The binder covers one face of a helix on its target, a DUF1659 domain-containing protein from Lactobacillaceae, together with the neighbouring strands and loops. The surface combines a hydrophobic patch with polar and charged residues.

Target sequence: MAVQTVFNSSKLRIDYMKEGSEKLKSLTLTNLDKNATNEQIGQIVDSVKPLINGTIAAFYLTKVERGIDDAD

Starting design, an antibody Fv: VH: EVQLVQSGAEVKKPGESLKISCKGSGYTFTVDSIGWVRQMPGKGLEWMGMIIPLIGYSYYSEKFKVQVTISADKSISTAYLQWSSLKASDTAMYYCARQNTKLGYALDYWGQGTLVTVSS VL: DIVMTQTPLSLSVTPGQPASISCRSSQSLVSLDGKNLLHWYLQKPGQSPQLLIYEASKRFSGVPDRFSGSGSGTDFTLKISRVEAEDVGVYYCMQSVELPLTFGQGTKVEIK

Here is the predicted structure of the unmutated complex.
């Protein structure tokens, strides 16, 4: 079996705490482009700051690839 | 130069569907959110919601959440505002505007507006 | 939702005289990085709104220096040092510290 992988999906999870709270919350954004750059990820996080209105504790990029049999 | 160009005025009857558009040019369309603002005749401005075109993420003001759909097609730099069934109370001017993250999310550039008239 | 309250709702001004518009929010508009996320717009008759002042006190590109903004926290002011005929219209404040974005009711400025 000649294994290759192809892009399937990408998502960004942002963990944050509202001001005055120690409870961790998460926002997950799906449908990231396979070629999303770190600059674009930063811009997305900036765009949702009014929604989270809190301190960003961490964020995670999850990329999923699908395996295929590339027997030539 | 940054421009947002909206689709033309619409005259509709109650119960009809409608999709109006907002095309951006002169900047990277996917970088900042596009917001939609309603102005009812003789009234003030109401923010309806926004979209992040890069990822298709929409957020709605609670008042508009079930009444409209906000979408985008980043391949043609266009955002949309859509009704499945118009009401006479939807008669208003609708603006799109860019929410600029570098200016504290101020609405720095606005479309020319789309007048939607819904009458029986 | 953050409620934005403008006063006065209507203002008649003699050309060349100053004008002042107040905007008060139901909660602080100070972001975590210390910025006042309060913006001012002018909608001239028959036109789209245009940005005048962002982040309470910063003039947007092309805005004359007779327009100035001040205030912090919950109380903000827009001043026009010398009102001109082209300044007539409706002025709105808007907060962007949290979603949904919310506007004040507007202040109509007329020349008398």
């Amino acid at each position: 079996m000649a294994v290759q992988t192809v892009f399937n999906s990408s998502k960004l999870r942002i963990d944050y705490m509202k001001e005055g709270s120690e409870k961790l919350k998460s926002l997950t954004l799906t449908n990231l482009d396979k070629n999303a750059t770190n600059e674009q990820i930063g811009q997305i996080v900036d765009s949702v700051k009014p929604l989270i209105n809190g301190t960003i504790a961490a964020f995670y990029l999850t990329k999923v690839e699908r395996g295929i049999d590339d027997a030539d | 130069e940054v421009q947002l160009v909206q689709s033309g005025a619409e005259v509709k009857k109650p119960g009809e569907s409608l999709k109006i558009s907002c095309k951006g040019s002169g900047y990277t369309f996917t970088v900042d959110s596009i917001g939609w603002v309603r102005q009812m005749p003789g009234k003030g401005l109401e923010w309806m919601g926004m979209i992040i075109p890069l990822i298709g993420y929409s957020y709605y003001s609670e008042k508009f959440k079930v009444q409209v759909t906000i979408s985008a097609d980043k391949s043609i730099s266009t955002a949309y505002l859509q009704w499945s069934s118009l009401k006479a109370s939807d008669t208003a001017m609708y603006y799109c505007a860019r929410q600029n993250t570098k200016l504290g999310y101020a609405l720095d550039y606005w479309g020319q507006g789309t007048l939607v008239t819904v009458s029986s | 939702d953050i409620v934005m309250t403008q006063t006065p709702l209507s203002l008649s001004v003699t050309p060349g005289q100053p004008a002042s518009i107040s905007c008060r929010s139901s909660q602080s508009l100070v972001s975590l990085d210390g910025k006042n996320l309060l913006h001012w717009y002018l909608q001239k008759p028959g036109q789209s709104p245009q940005l005048l002042i962002y982040e309470a006190s910063k003039r947007f590109s092309g805005v004359p220096d007779r327009f100035s903004g001040s205030g912090s926290g919950t109380d903000f002011t827009l001043k026009i040092s010398r009102v001109e005929a082209e300044d007539v219209g409706v002025y709105y404040c808007m907060q962007s510290v949290e979603l949904p974005l919310t506007f004040g009711q507007g202040t109509k400025v007329e020349i008398k």

Numbering is sequential along each chain. All structures and binding outcomes here are computed predictions, not laboratory measurements.

## Mutant 1

As a result of heavy-chain I55M and T101R, predicted affinity is neither gained nor lost. In CDR-H2, methionine covers target L29, L32 and I44 as isoleucine does. In CDR-H3, arginine trades threonine's contacts with target D46 and S47 for Q43. The starting design remains the current lead.

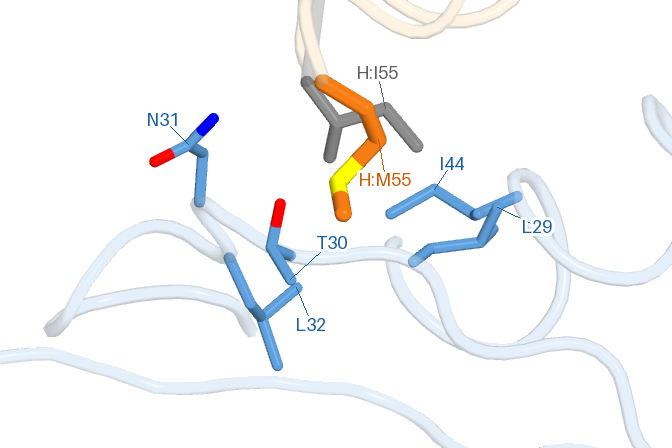
Heavy-chain I55M near target L29, L32 and I44, with the old side chain gray, the new one orange and target residues blue. Throughout, dashed lines are the polar contacts of just the one model drawn; the description keeps to bonds found in a majority of the models.

## Mutant 2

Under heavy-chain Y105Q and light-chain L32V, predicted binding is greatly improved. The CDR-H3 tyrosine hydrogen-bonds to the backbone of target D46, whereas glutamine bonds to the backbones of both D46 and S47 and still rests against P50. In CDR-L1, valine keeps leucine's contact with target G54, and the adjacent light-chain D33 gains a salt bridge to target K49. These polar additions plausibly explain the gain, though neither edit can be credited alone. This mutant becomes the current lead.

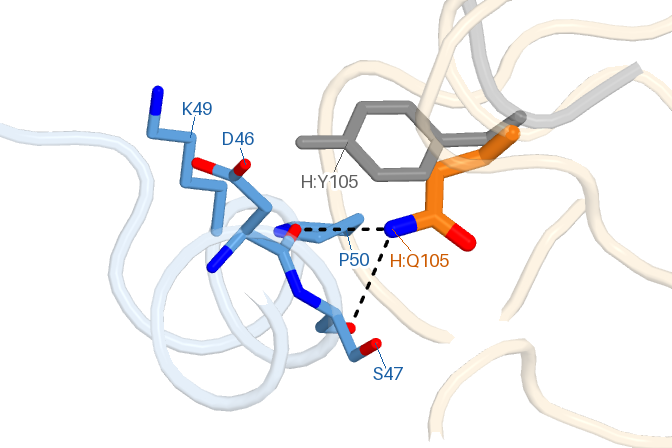
Heavy-chain Y105Q beside target D46, S47, K49 and P50.

## Mutant 3

The heavy-chain I52Y variant's predicted affinity sinks far below the current lead's. Both side chains meet target S47 from CDR-H2, but with tyrosine the antibody docks differently. The ring may be too bulky to sit this close to the helix.

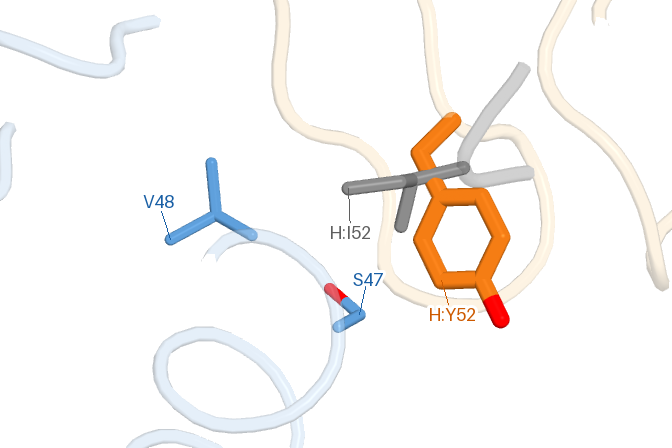
Heavy-chain I52Y beside target S47 and V48.

## Mutant 4

Modelled affinity after heavy-chain Q105F and light-chain L99A is essentially unchanged. Phenylalanine gives up glutamine's hydrogen bonds but spreads over target D46, S47, K49 and P50. In CDR-L3, alanine loses leucine's packing against target P50 and L51 while keeping the backbone hydrogen bond to P50. Heavy-chain M50 now reaches target L51, and light-chain E98 pairs with target K18. Gains and losses may cancel, and the current lead stays.

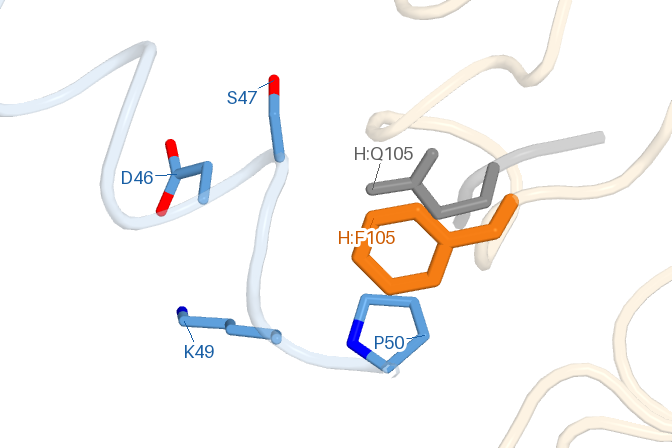
Heavy-chain Q105F near target D46, S47, K49 and P50.

## Mutant 5

Predicted affinity after heavy-chain Q105R and light-chain V97T stands far below that of the current lead. Arginine keeps the hydrogen bond to the backbone of target D46 but loses the one to S47. In CDR-L3, valine grazes target P50 and N53, and threonine only P50. The salt bridge to target K49 also disappears, although heavy-chain K74 gains one to target D33. Either edit could be responsible.

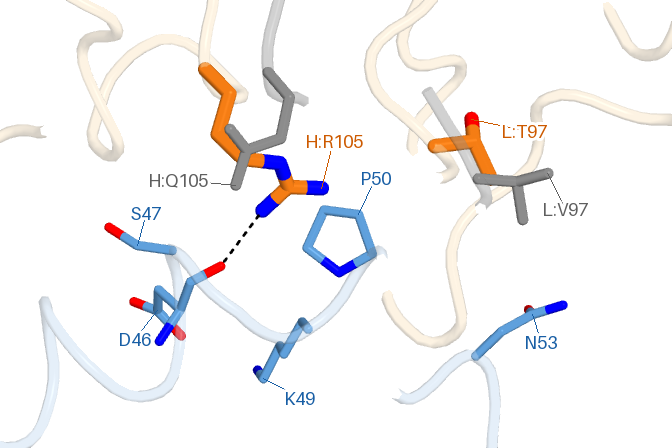
Heavy-chain Q105R and light-chain V97T with target D46, S47, P50 and N53.

## Mutant 6

With light-chain E98Q, computed affinity is neither gained nor lost. The CDR-L3 glutamine retains glutamate's hydrogen bond to target N53 and also lies against that residue. The negative charge appears dispensable in this setting, and the edit is not kept.

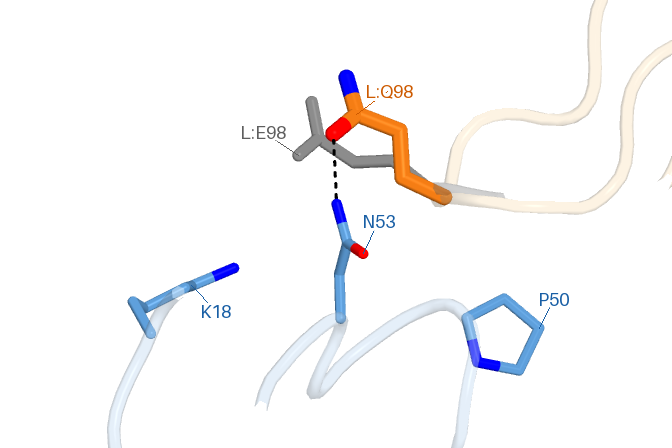
Light-chain E98Q near target K18, P50 and N53.

## Mutant 7

Predicted binding under heavy-chain Y57V and Q105F is severely impaired. The CDR-H2 tyrosine spans target L29 and L51, whereas valine meets L29, L32 and I44 in a shifted pose. Phenylalanine touches target P50 and L51 without glutamine's hydrogen bonds. Despite new backbone bonds to target T30 and N31, helix contacts at Q40, Q43 and I44 are lost. Removing the tyrosine ring may drive the shift, but that edit is not isolated.

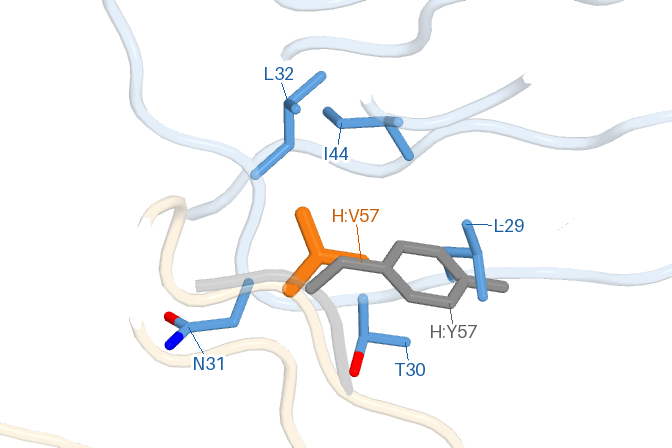
Heavy-chain Y57V near target L29, L32 and I44, with the old binder overlaid on the new pose.

## Mutant 8

The heavy-chain Q105R variant's affinity is predicted to fall far below the current lead's. Arginine adds a salt bridge to target D46, but the bond to the S47 backbone is lost, as is the backbone bond between light-chain L99 and target P50. Charge pairing apparently cannot replace glutamine's fit, and this edit could by itself account for mutant 5.

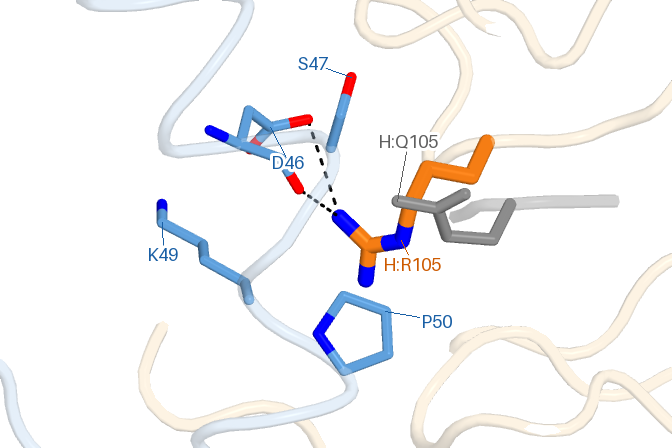
Heavy-chain Q105R beside target D46, S47, K49 and P50.

## Mutant 9

Expected affinity after heavy-chain V31H and I55S is sharply reduced. In CDR-H1, histidine still touches target Q43 but lacks valine's backbone hydrogen bond to S47. Serine keeps only target I44 from isoleucine's partners, releasing L29 and L32. Heavy-chain Q105 also loses its bond to target S47. Poorer hydrophobic cover and lost hydrogen bonds may both contribute.

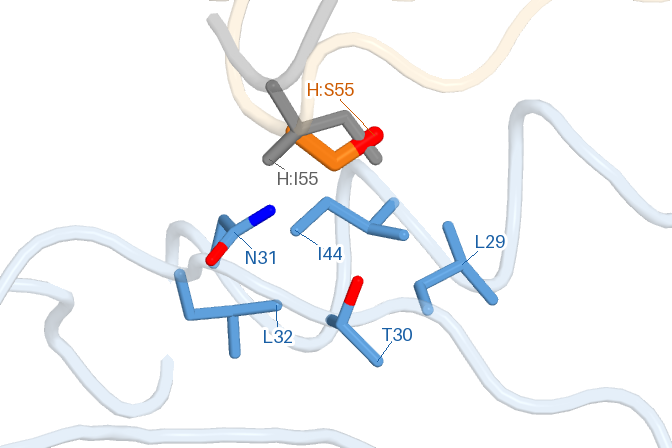
Heavy-chain I55S near target L29, L32 and I44.

## Mutant 10

Predicted affinity after heavy-chain D32K stands below that of the current lead. Neither side chain at this CDR-H1 position touches the target consistently, so the contacts do not explain the decline.

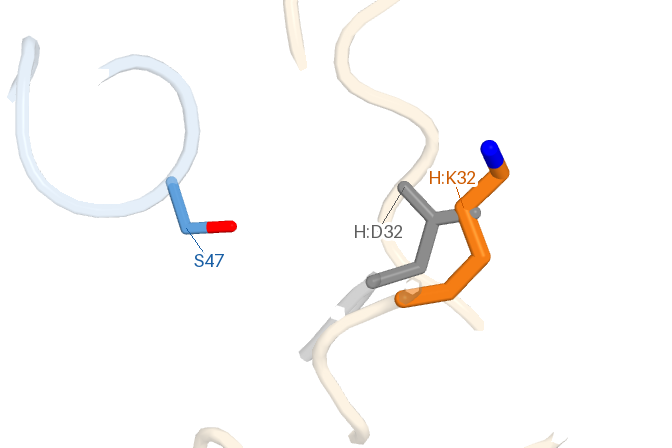
Heavy-chain D32K with target S47.

## Mutant 11

As a result of heavy-chain S33Q and Q105K, much predicted affinity is lost. In the current lead, the CDR-H1 serine just brushes target S47, and the CDR-H3 glutamine bonds to the helix backbone. The mutant cannot be placed reliably on the target, so there are no new contacts to interpret.

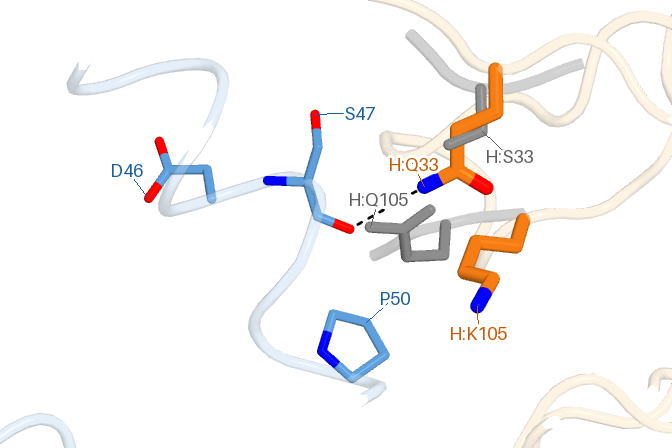
Heavy-chain Q105K and S33Q with target D46, S47 and P50.

## Mutant 12

Modelled binding under heavy-chain I55S and Y57F is strongly impaired. Phenylalanine keeps tyrosine's contacts with target L29 and L51 and adds L27 and V48. Serine, however, only skims target L29, L32 and I44, which isoleucine covers. Mutant 9 shares this serine, suggesting that the patch needs a larger hydrophobic partner, although the edit is never tested alone.

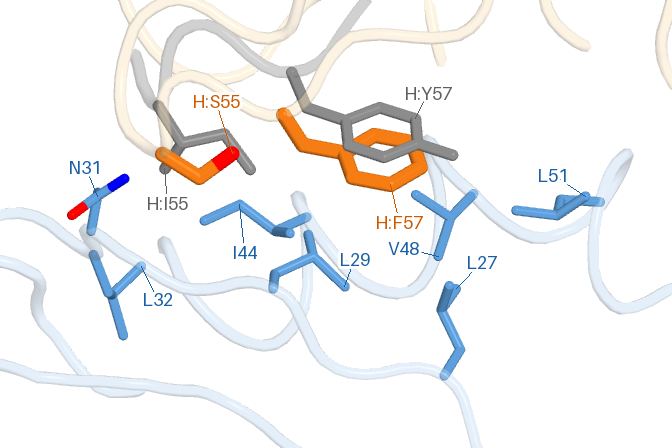
Heavy-chain Y57F and I55S among target L27, L29, L32, I44, V48 and L51.

## Mutant 13

The light-chain L99A variant's predicted affinity rises above the current lead's. Alanine keeps the backbone bond and packing with target P50 but gives up L51, which heavy-chain M50 now contacts. Light-chain E98 gains a salt bridge to target K18, and the heavy-chain I55 backbone bonds to target N31. The smaller side chain may let surrounding loops settle closer. By comparison, phenylalanine probably offsets this benefit in mutant 4. The alanine variant becomes the current lead.

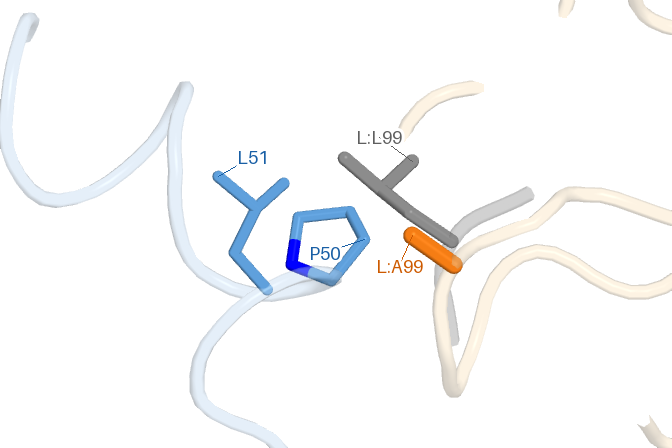
Light-chain L99A beside target P50 and L51.

## Mutant 14

Computed affinity after heavy-chain S33P and light-chain E98D is improved. Proline sits against target S47, which serine hardly reaches, and may stiffen CDR-H1. Aspartate loses glutamate's hydrogen bond to target N53 but keeps the packing there and the salt bridge to K18. Their separate contributions are unknown, and both edits join the current lead.

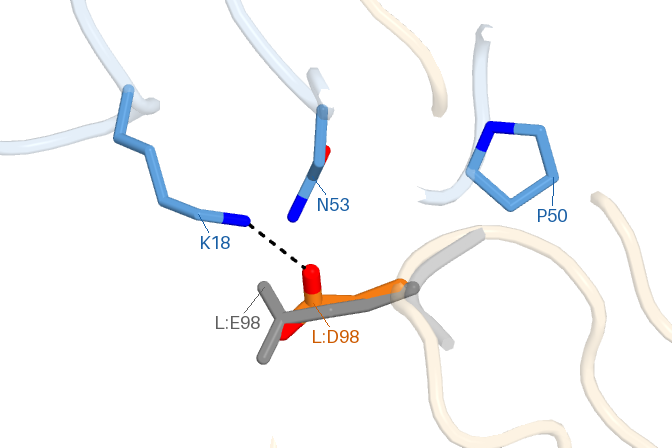
Light-chain E98D near target K18, P50 and N53.

## Mutant 15

Predicted affinity after heavy-chain T101K stands level with that of the current lead. Threonine touches target D46 and S47, while lysine touches Q43 and D46 without forming a salt bridge. The exchange appears even and is not carried forward.

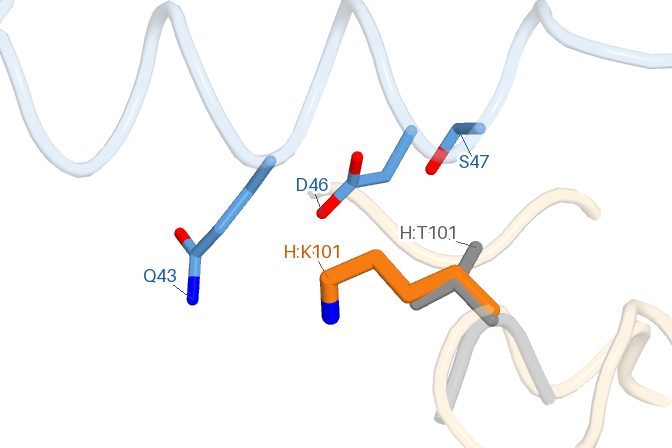
Heavy-chain T101K beside target Q43, D46 and S47.

## Mutant 16

As a result of heavy-chain I52V, predicted affinity is neither gained nor lost. Valine preserves isoleucine's contact with target S47, consistent with a site that accepts compact branched residues more readily than tyrosine. The current lead is retained.

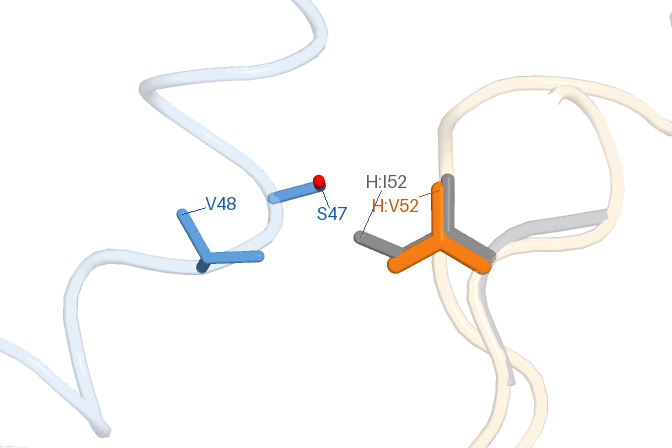
Heavy-chain I52V beside target S47 and V48.

## Best design and target preferences

Mutant 14 is the best design overall, with predicted binding far better than that of the start. It carries heavy-chain S33P and Y105Q and light-chain L32V, E98D and L99A.

Final sequence: VH: EVQLVQSGAEVKKPGESLKISCKGSGYTFTVDPIGWVRQMPGKGLEWMGMIIPLIGYSYYSEKFKVQVTISADKSISTAYLQWSSLKASDTAMYYCARQNTKLGQALDYWGQGTLVTVSS VL: DIVMTQTPLSLSVTPGQPASISCRSSQSLVSVDGKNLLHWYLQKPGQSPQLLIYEASKRFSGVPDRFSGSGSGTDFTLKISRVEAEDVGVYYCMQSVDAPLTFGQGTKVEIK

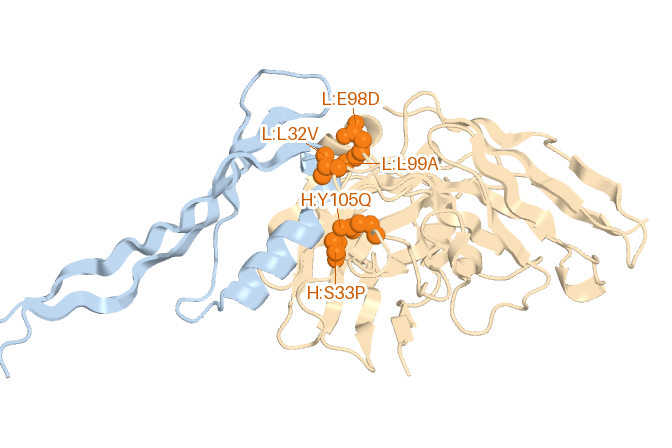
The final complex, with the target pale blue, the binder pale orange and side chains that differ from the start as orange spheres.

Over target L27, L29, L32, I44 and L51, the predictions favor a hydrophobic CDR-H2, with isoleucine or methionine at heavy-chain 55 and probably an aromatic ring at 57. Along the helix, they favor glutamine at heavy-chain 105, bonding to the backbones of target D46 and S47, and compact residues facing S47: isoleucine or valine at heavy-chain 52 and possibly proline at 33. Heavy-chain 101 is more permissive.

They also favor alanine at light-chain 99, with its backbone bonded to target P50. Acidic residues at light-chain 33 and 98 complement target K49 and K18, respectively.

In the heavy chain, the predictions disfavor arginine at 105, tyrosine at 52 and lysine at 32. Paired edits add more tentative warnings against lysine or an aromatic ring at 105, serine at 55 and valine at 57.